# A minibinder for the chaperone YajL

A phenylalanine on one helix of the chaperone YajL from Lentisphaerota lay near the middle of the site studied here, with a histidine one turn away and charged side chains all around. The binder was a 64-residue miniprotein with three helices. All structures and outcomes below came from a computational model and remain plausible but untested predictions.

Target sequence (possibly a single domain of the protein): MNSRKIVIVLAEGFEETEAVATADVLKRLGFQVSMAGLNSERVRSSAGLTVLADLLFRDADLAQADALVLPGGLPGASHLRSSPEVMDALRFMTEHGKVVAAICAAPIAIERAGLTKGKKVTGYPGSNKDIPGLEYTGNRVERDGLLVTAKGPGVSFEFAAAIALALGVPQDRIDAVLNGMFVLR

Starting binder sequence: VPLDYLIRSDTPRGRRNRARASEAWKQYRRQAREARERGGSPKEILSLFDLLLREVLRKAEAAQ

Predicted starting complex, target first:
């Protein structure tokens, strides 16, 4: 249907539910989804699942990407926030009118990149406790233009839906996919 | 001219430019890292891609 591309960044300690459910929904909607390992193609999740990523993040061609997606998890989100390459990538995506999405603790990386000022943002309660400039609305999902944020793992399907909406997918197509997955809504 | 306009997929010119964006991205990736290490601002680093893409496109058109 479309050739639009999504890059999901996997850092050591990522939240596997958030990464995989988001990828699953977006793939069912016809997006090309690549899992990019931040520092290694073999990435261990916070729950101890080892995933083989499609490529290293430094090799991802973000000029061809339409969205950059950051799963949460600890220490995964902290690794994303500390990565100069992730900071550059987030700023690149935003400057070029592309979607940036972060769930759970990962919005702390969005803040580090300077992209939360004046924006509605949500995230995992307490993940912002040491970041005074990052306040959460507390909603399950927030979409502020091309910035999509979400609260945590149980919100992963809603998070993927919000990304698809930001990319211009009609709501009835999103509903069809989520209904086919038996997502309770 | 915004990047989205230069690499639109709905025109033959845009599709050709989109294919060449990967060339510019490879150069940008290296140059952005170098600029950051020299203390370049985020704004200066971001502008490198647009400059590199326009140069890649200009050279490709001149070679035809």
């Amino acid at each position: 249907m479309n050739s639009r591309k999504i890059v999901i960044v996997l850092a050591e300690g990522f939240e596997e539910t958030e990464a995989v459910a988001t990828a699953d929904v977006l793939k069912r909607l016809g997006f090309q989804v690549s899992m990019a390992g931040l520092n290694s193609e073999r990435v261990r999740s916070s729950a101890g699942l080892t995933v083989l990523a499609d490529l290293l993040f430094r090799d991802a061609d973000l000029a061809q990407a339409d969205a950059l997606v950051l799963p949460g998890g600890l220490p995964g989100a902290s690794h994303l926030r500390s990565s100069p390459e992730v900071m550059d990538a987030l700023r690149f995506m935003t400057e070029h009118g592309k979607v940036v999405a972060a769930i759970c603790a990962a919005p702390i990386a969005i803040e580090r990149a300077g992209l939360t000022k004046g924006k509605k943002v949500t995230g995992y309660p307490g993940s912002n406790k040491d970041i005074p400039g990052l306040e959460y609305t507390g909603n399950r999902v927030e979409r502020d233009g091309l910035l999509v944020t979400a609260k945590g793992p149980g919100v992963s399907f809603e998070f993927a839906a919000a990304i698809a909406l930001a990319l211009g997918v009609p709501q009835d197509r999103i509903d069809a996919v989520l209904n086919g997955m038996f997502v309770l809504r | 001219v915004p990047l989205d306009y230069l690499i639109r997929s709905d025109t033959p010119r845009g599709r050709r430019n989109r294919a060449r964006a990967s060339e510019a991205w490879k150069q940008y990736r290296r140059q952005a890292r170098e600029a950051r290490e020299r203390g370049g601002s985020p704004k200066e680093i971001l502008s490198l891609f647009d400059l590199l893409l326009r140069e890649v496109l200009r050279k490709a058109e001149a070679a035809q």

At the start, the binder's Trp25, on its second helix, and Leu46 and Phe49, on its third, gathered around that phenylalanine, the target's Phe92. Each candidate was made from the template, meaning the best design up to that point, and compared with it. Replacements always refer to the binder.

## The surface around the target's Phe92

The first candidate carried W25Y. The binder's Trp25 had packed against the target's Asp61, Leu62, Ala63 and Phe92 and donated a hydrogen bond to the backbone of Ala60. The candidate scored above the starting design and became the template. Tyr25 kept the packing but not the hydrogen bond, and the binder's Arg29 now bonded to that backbone instead. The smaller ring may have fitted this spot more comfortably.

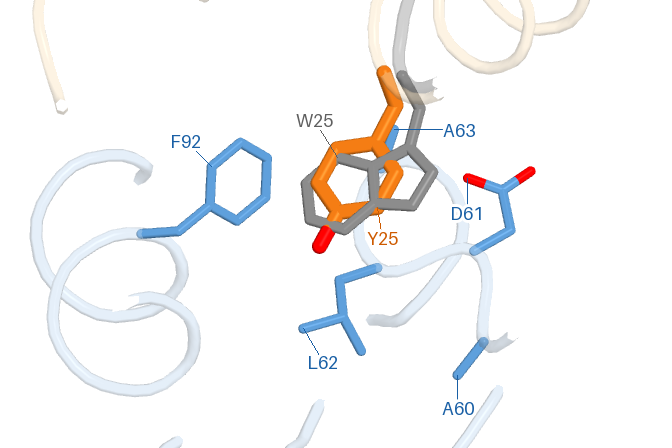
W25Y beside the target's Ala60, Asp61, Leu62, Ala63 and Phe92, with the old side chain in gray, the new one in orange and target residues in blue. The close-ups each come from a single predicted structure, whose polar contacts are dashed; only those that persist from model to model count as bonds in the text.

F49V altered the third helix, where the binder's Phe49 lay against the target's Phe92 and His96. This replacement was predicted to destabilize the complex severely, and it was dropped. Val49 made no steady contact and the binder shifted. Its Tyr28 and Leu53 picked up contacts, but Pro42 left the target's Arg91, and Leu46 left Phe92 and Glu95. Valine was probably too short to span the distance that the ring had covered.

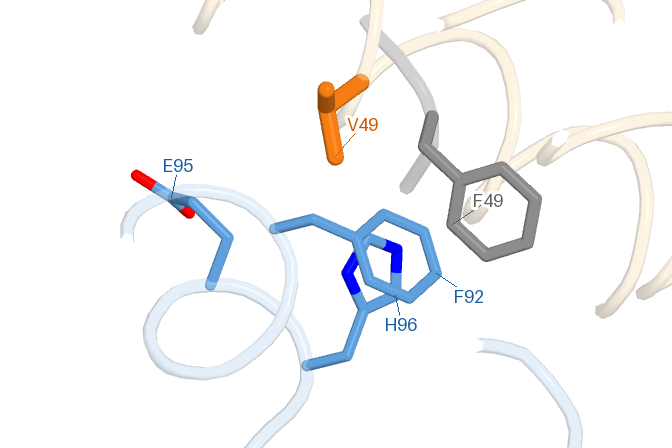
F49V near the target's Phe92, Glu95 and His96, with the old binder laid onto the new pose.

Next came Y28W, at a second-helix tyrosine that rested on the target's Phe92. The candidate outperformed the template in silico and took its place. Trp28 still touched Phe92 and also packed against the target's Asp88, one turn along the same helix. Its broader ring likely covered more of that helix face.

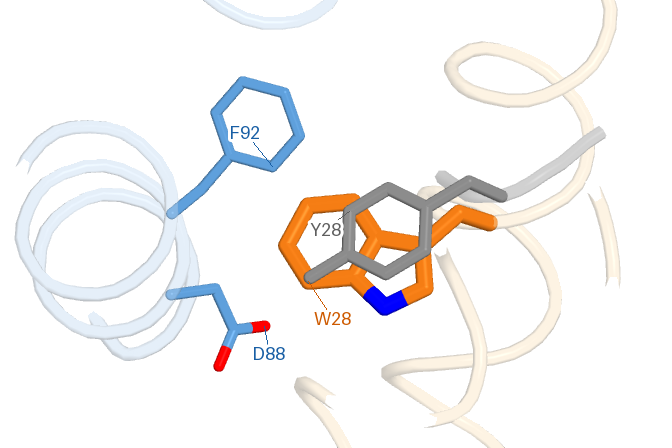
Y28W with the target's Asp88 and Phe92.

Y25W then restored the original residue at position 25, where the binder's tyrosine packed on the target's Asp61, Leu62, Ala63 and Phe92. It was expected to hurt considerably, so Tyr25 stayed. The tryptophan touched the same residues and regained the hydrogen bond to the target's Ala60 backbone, so the contacts did not explain the loss. Crowding was one possibility, especially with Trp28 now a turn away. An extra hydrogen bond was evidently no guarantee of a better design.

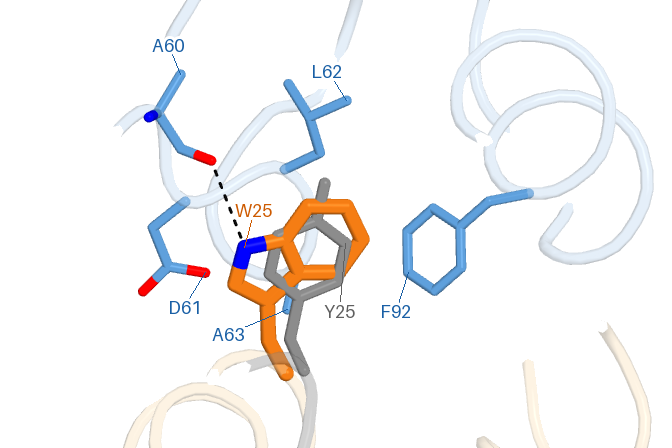
Y25W among the target's Ala60, Asp61, Leu62, Ala63 and Phe92.

In L46P, proline replaced a third-helix leucine that packed against the target's Arg91, Phe92 and Glu95. The candidate scored far below the template and was set aside. Pro46 had no steady contact, and in the shifted pose the binder's Pro42 lost the target's Arg91 and Phe49 lost Phe92, while Leu48 moved onto Phe92 and His96. Proline lacks the backbone amide hydrogen that a helix uses, so it may have distorted the helix as well as removing leucine's nonpolar surface.

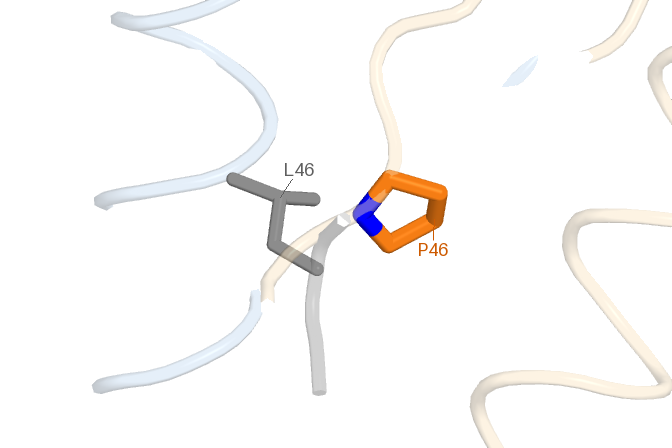
L46P, with the old binder laid onto the new pose and no target residue close enough to draw.

## Along the binder's second helix

One candidate combined A19S, S22Q and R36T. The binder's Ala19 had only grazed the target's Gln64, Ser22 had hydrogen-bonded to Asp61 and Gln64, and Arg36 had packed on Pro84 while forming a salt bridge with Asp88. Together the replacements were expected to reduce affinity sharply, and none was kept. The model could not place this binder with confidence, so no new contacts could be read. Disturbing polar anchors at both ends of the contact strip was a plausible cause, though no single replacement could be blamed.

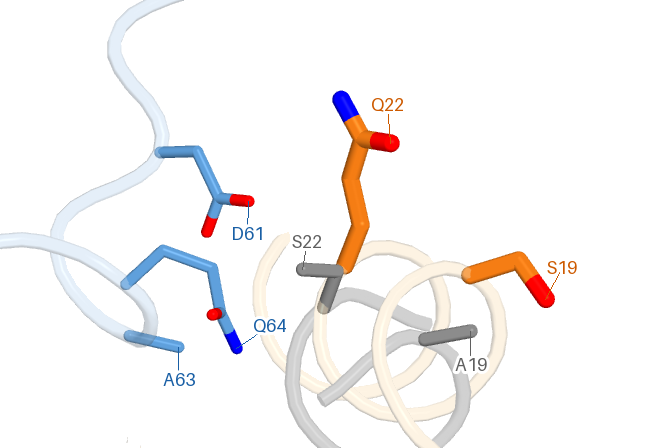
S22Q and A19S near the target's Asp61, Ala63 and Gln64.

Another grouped Y25R, W28V and F49Y. All three old rings touched the target's Phe92, with Tyr25 also on Asp61 through Ala63, Trp28 on Asp88, and Phe49 on His96. This candidate underperformed by a wide margin in silico and was discarded. Again no reliable pose emerged. Introducing a charge, a much smaller side chain and a hydroxyl at once probably broke up the nonpolar cluster, but their separate effects were unknown.

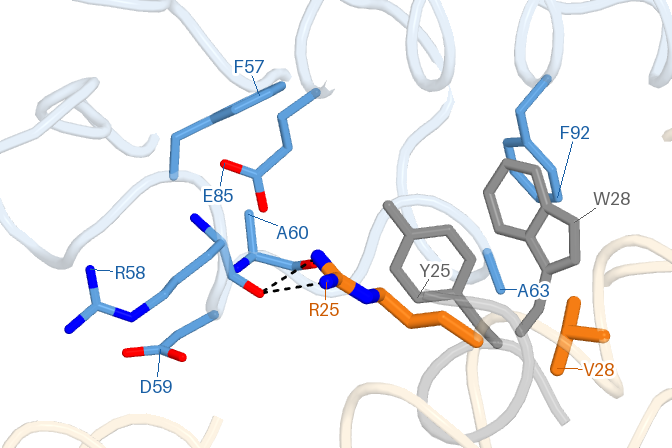
Y25R and W28V with the target's Phe57, Arg58, Asp59, Ala60, Ala63, Glu85 and Phe92.

A19K was tried alone, at the binder alanine that skimmed the target's Gln64. The candidate scored about level with the template, which was retained. Lys19 made equally faint contact with Gln64, suggesting that the longer chain had room but found no useful partner.

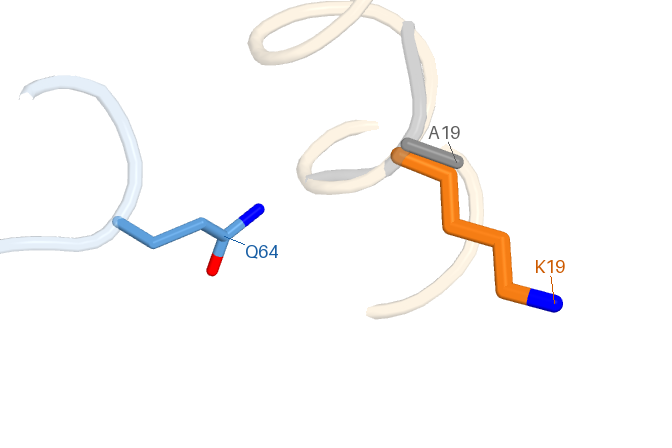
A19K beside the target's Gln64.

## The rim of the site and the binder's outer surface

D4N, on the first helix, arrived with R54A and A63D, on the third. None of the binder's Asp4, Arg54 or Ala63 had held a steady contact with the target. The combination was predicted to stabilize the complex, and all three replacements entered the template.

Asn4 hydrogen-bonded to the backbone of the target's His96 and Gly97, and both bonded to and packed against Lys98. The binder's Leu3 also gained packing on the target's Ala63 and Phe92, and Ile7 on Gln64. The binder's Ala54 and Asp63 stayed out of contact. Unlike aspartate, asparagine can donate side-chain hydrogen bonds to backbone carbonyls, which may have helped seat the first helix. D4N was never tested alone, however, so the credit belonged to the group.

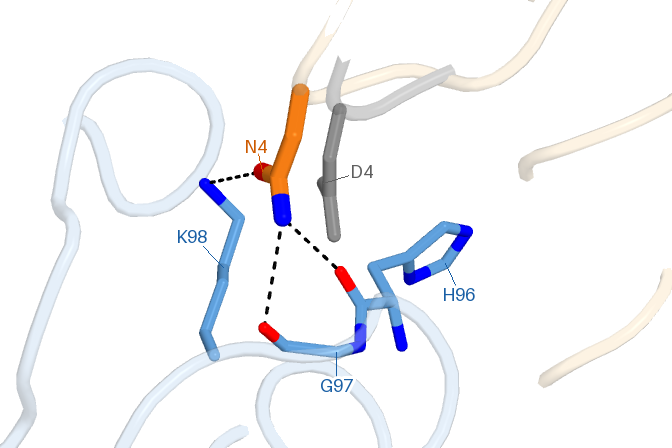
D4N with the target's His96, Gly97 and Lys98.

E23R reversed the charge of a second-helix glutamate that had no lasting target contact. It was expected neither to help nor to hurt and was not adopted. Arg23 found no partner either. The binder's Asp10 lost contacts with the target's Met1 and Asn2, while Asp50 moved away from the like-charged Glu95, with little net effect.

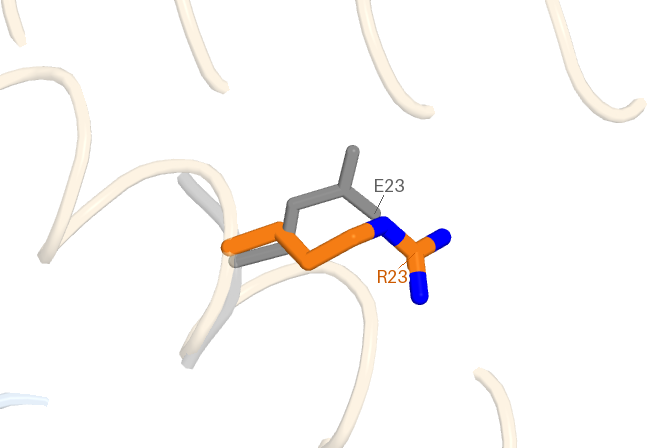
E23R, with no target residue near enough to show.

R18I replaced a second-helix arginine that packed on the target's Gln64 and shared a backbone hydrogen bond with it. The candidate scored below the template, so Arg18 remained. Ile18 kept the packing but lost the hydrogen bond, and the binder's Asn4 lost its bonds to the target's His96, Gly97 and Lys98. The long polar side chain may have helped hold this end of the binder in position.

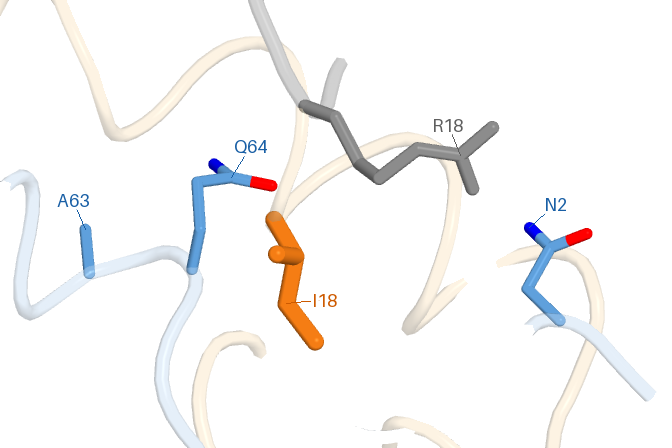
R18I near the target's Asn2, Ala63 and Gln64.

A19V revisited the binder's Ala19, which by then had no steady target contact. Predicted affinity was essentially unchanged, and the alanine stayed. Val19 also remained clear of the target. A salt bridge between the binder's Arg36 and the target's Glu85 disappeared without evident cost.

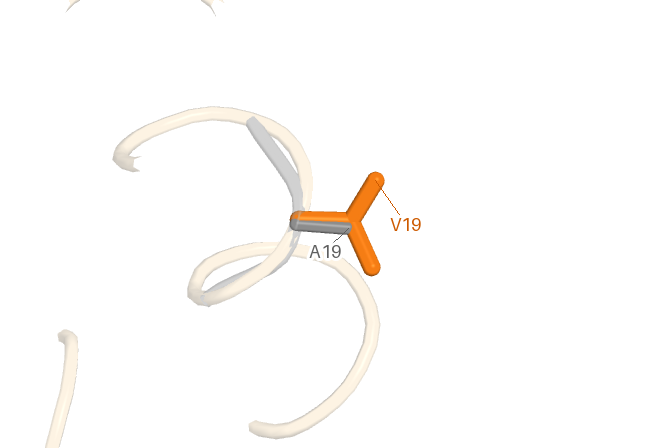
A19V, with no target residue within drawing range.

With R33K, one positive residue replaced another at a second-helix position lacking steady target contact. The two designs performed alike in silico, leaving the template as it was. Lys33 did not engage the target, but the target's Glu85 traded its salt bridge with the binder's Arg36 for one with Arg29. The arginines may have been interchangeable partners for that glutamate.

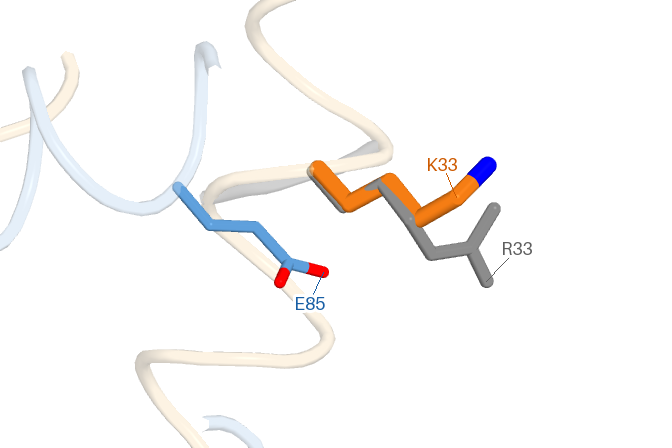
R33K and the target's Glu85.

L57Q put a polar amide in place of a third-helix leucine that made no regular contact with the target. It was expected to enhance affinity, and the candidate became the template. Gln57 made no steady contact either. The binder's Asp50 lost both its closeness to the target's like-charged Glu95 and its hydrogen bond to His96. These contacts offered no clear explanation, particularly since the same repulsion had vanished with E23R without a gain.

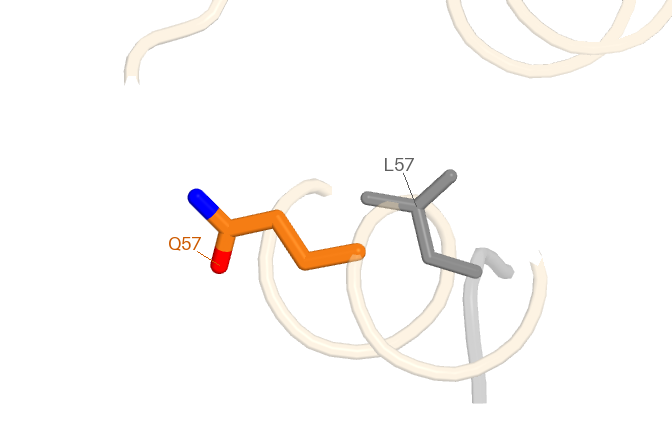
L57Q, with the old binder laid onto the new pose and no target residue close enough to draw.

T11S and S41T, both in loops, were combined with R13Q on the second helix. None of the old residues touched the target consistently. The complex was predicted to be about as stable as before, and the replacements were not carried forward. The new side chains likewise stayed off the target, and losing the salt bridge from the binder's Arg8 to the target's Asp66 seemed to matter little.

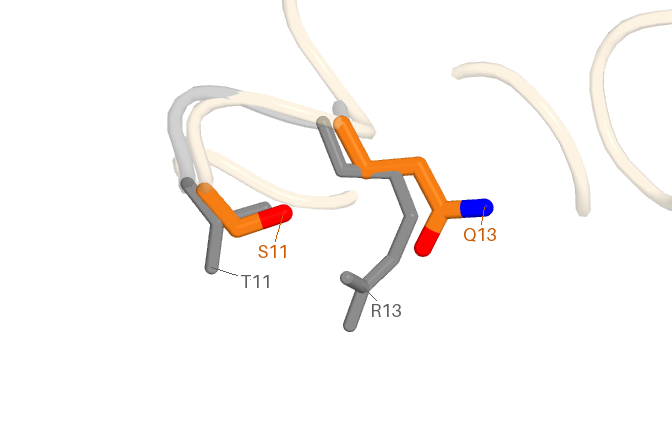
T11S and R13Q, with no target residue nearby to draw.

## The whole interface

The best design overall was the L57Q candidate, which also carried D4N, W25Y, Y28W, R54A and A63D. It scored far above the starting design, and its interface was predicted with confidence.

Final binder sequence: VPLNYLIRSDTPRGRRNRARASEAYKQWRRQAREARERGGSPKEILSLFDLLLAEVQRKAEADQ

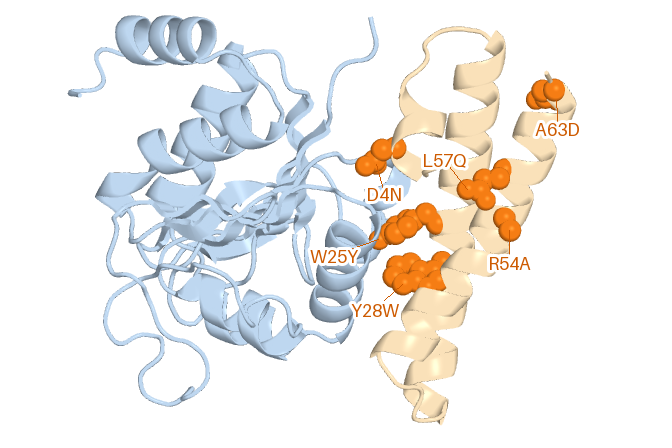
The final complex, with the target in pale blue, the binder in pale orange and side chains that differ from the start as orange spheres.

The predictions favored a nonpolar cluster around the target's Phe92 and His96, with ring size matched to position. On the binder, that meant tyrosine rather than tryptophan at 25, tryptophan rather than tyrosine at 28, and phenylalanine at 49. Leu3 joined the cluster, and Leu46 lay alongside on the target's Arg91 and Glu95.

At the rim, the favored design used polar side chains: Arg18 at the target's Gln64, Ser22 at Asp61 and Gln64, Arg36 at Glu85 and Asp88, and Asn4 at His96 through Lys98. Evidence for the last three came only from grouped replacements. Binder positions 19, 23 and 33 tolerated the single replacements tried, while glutamine was preferred to leucine at 57 for unclear reasons. The predictions argued against shrinking Phe49 to valine, placing proline at 46, exchanging Arg18 for isoleucine, or replacing the central rings all at once.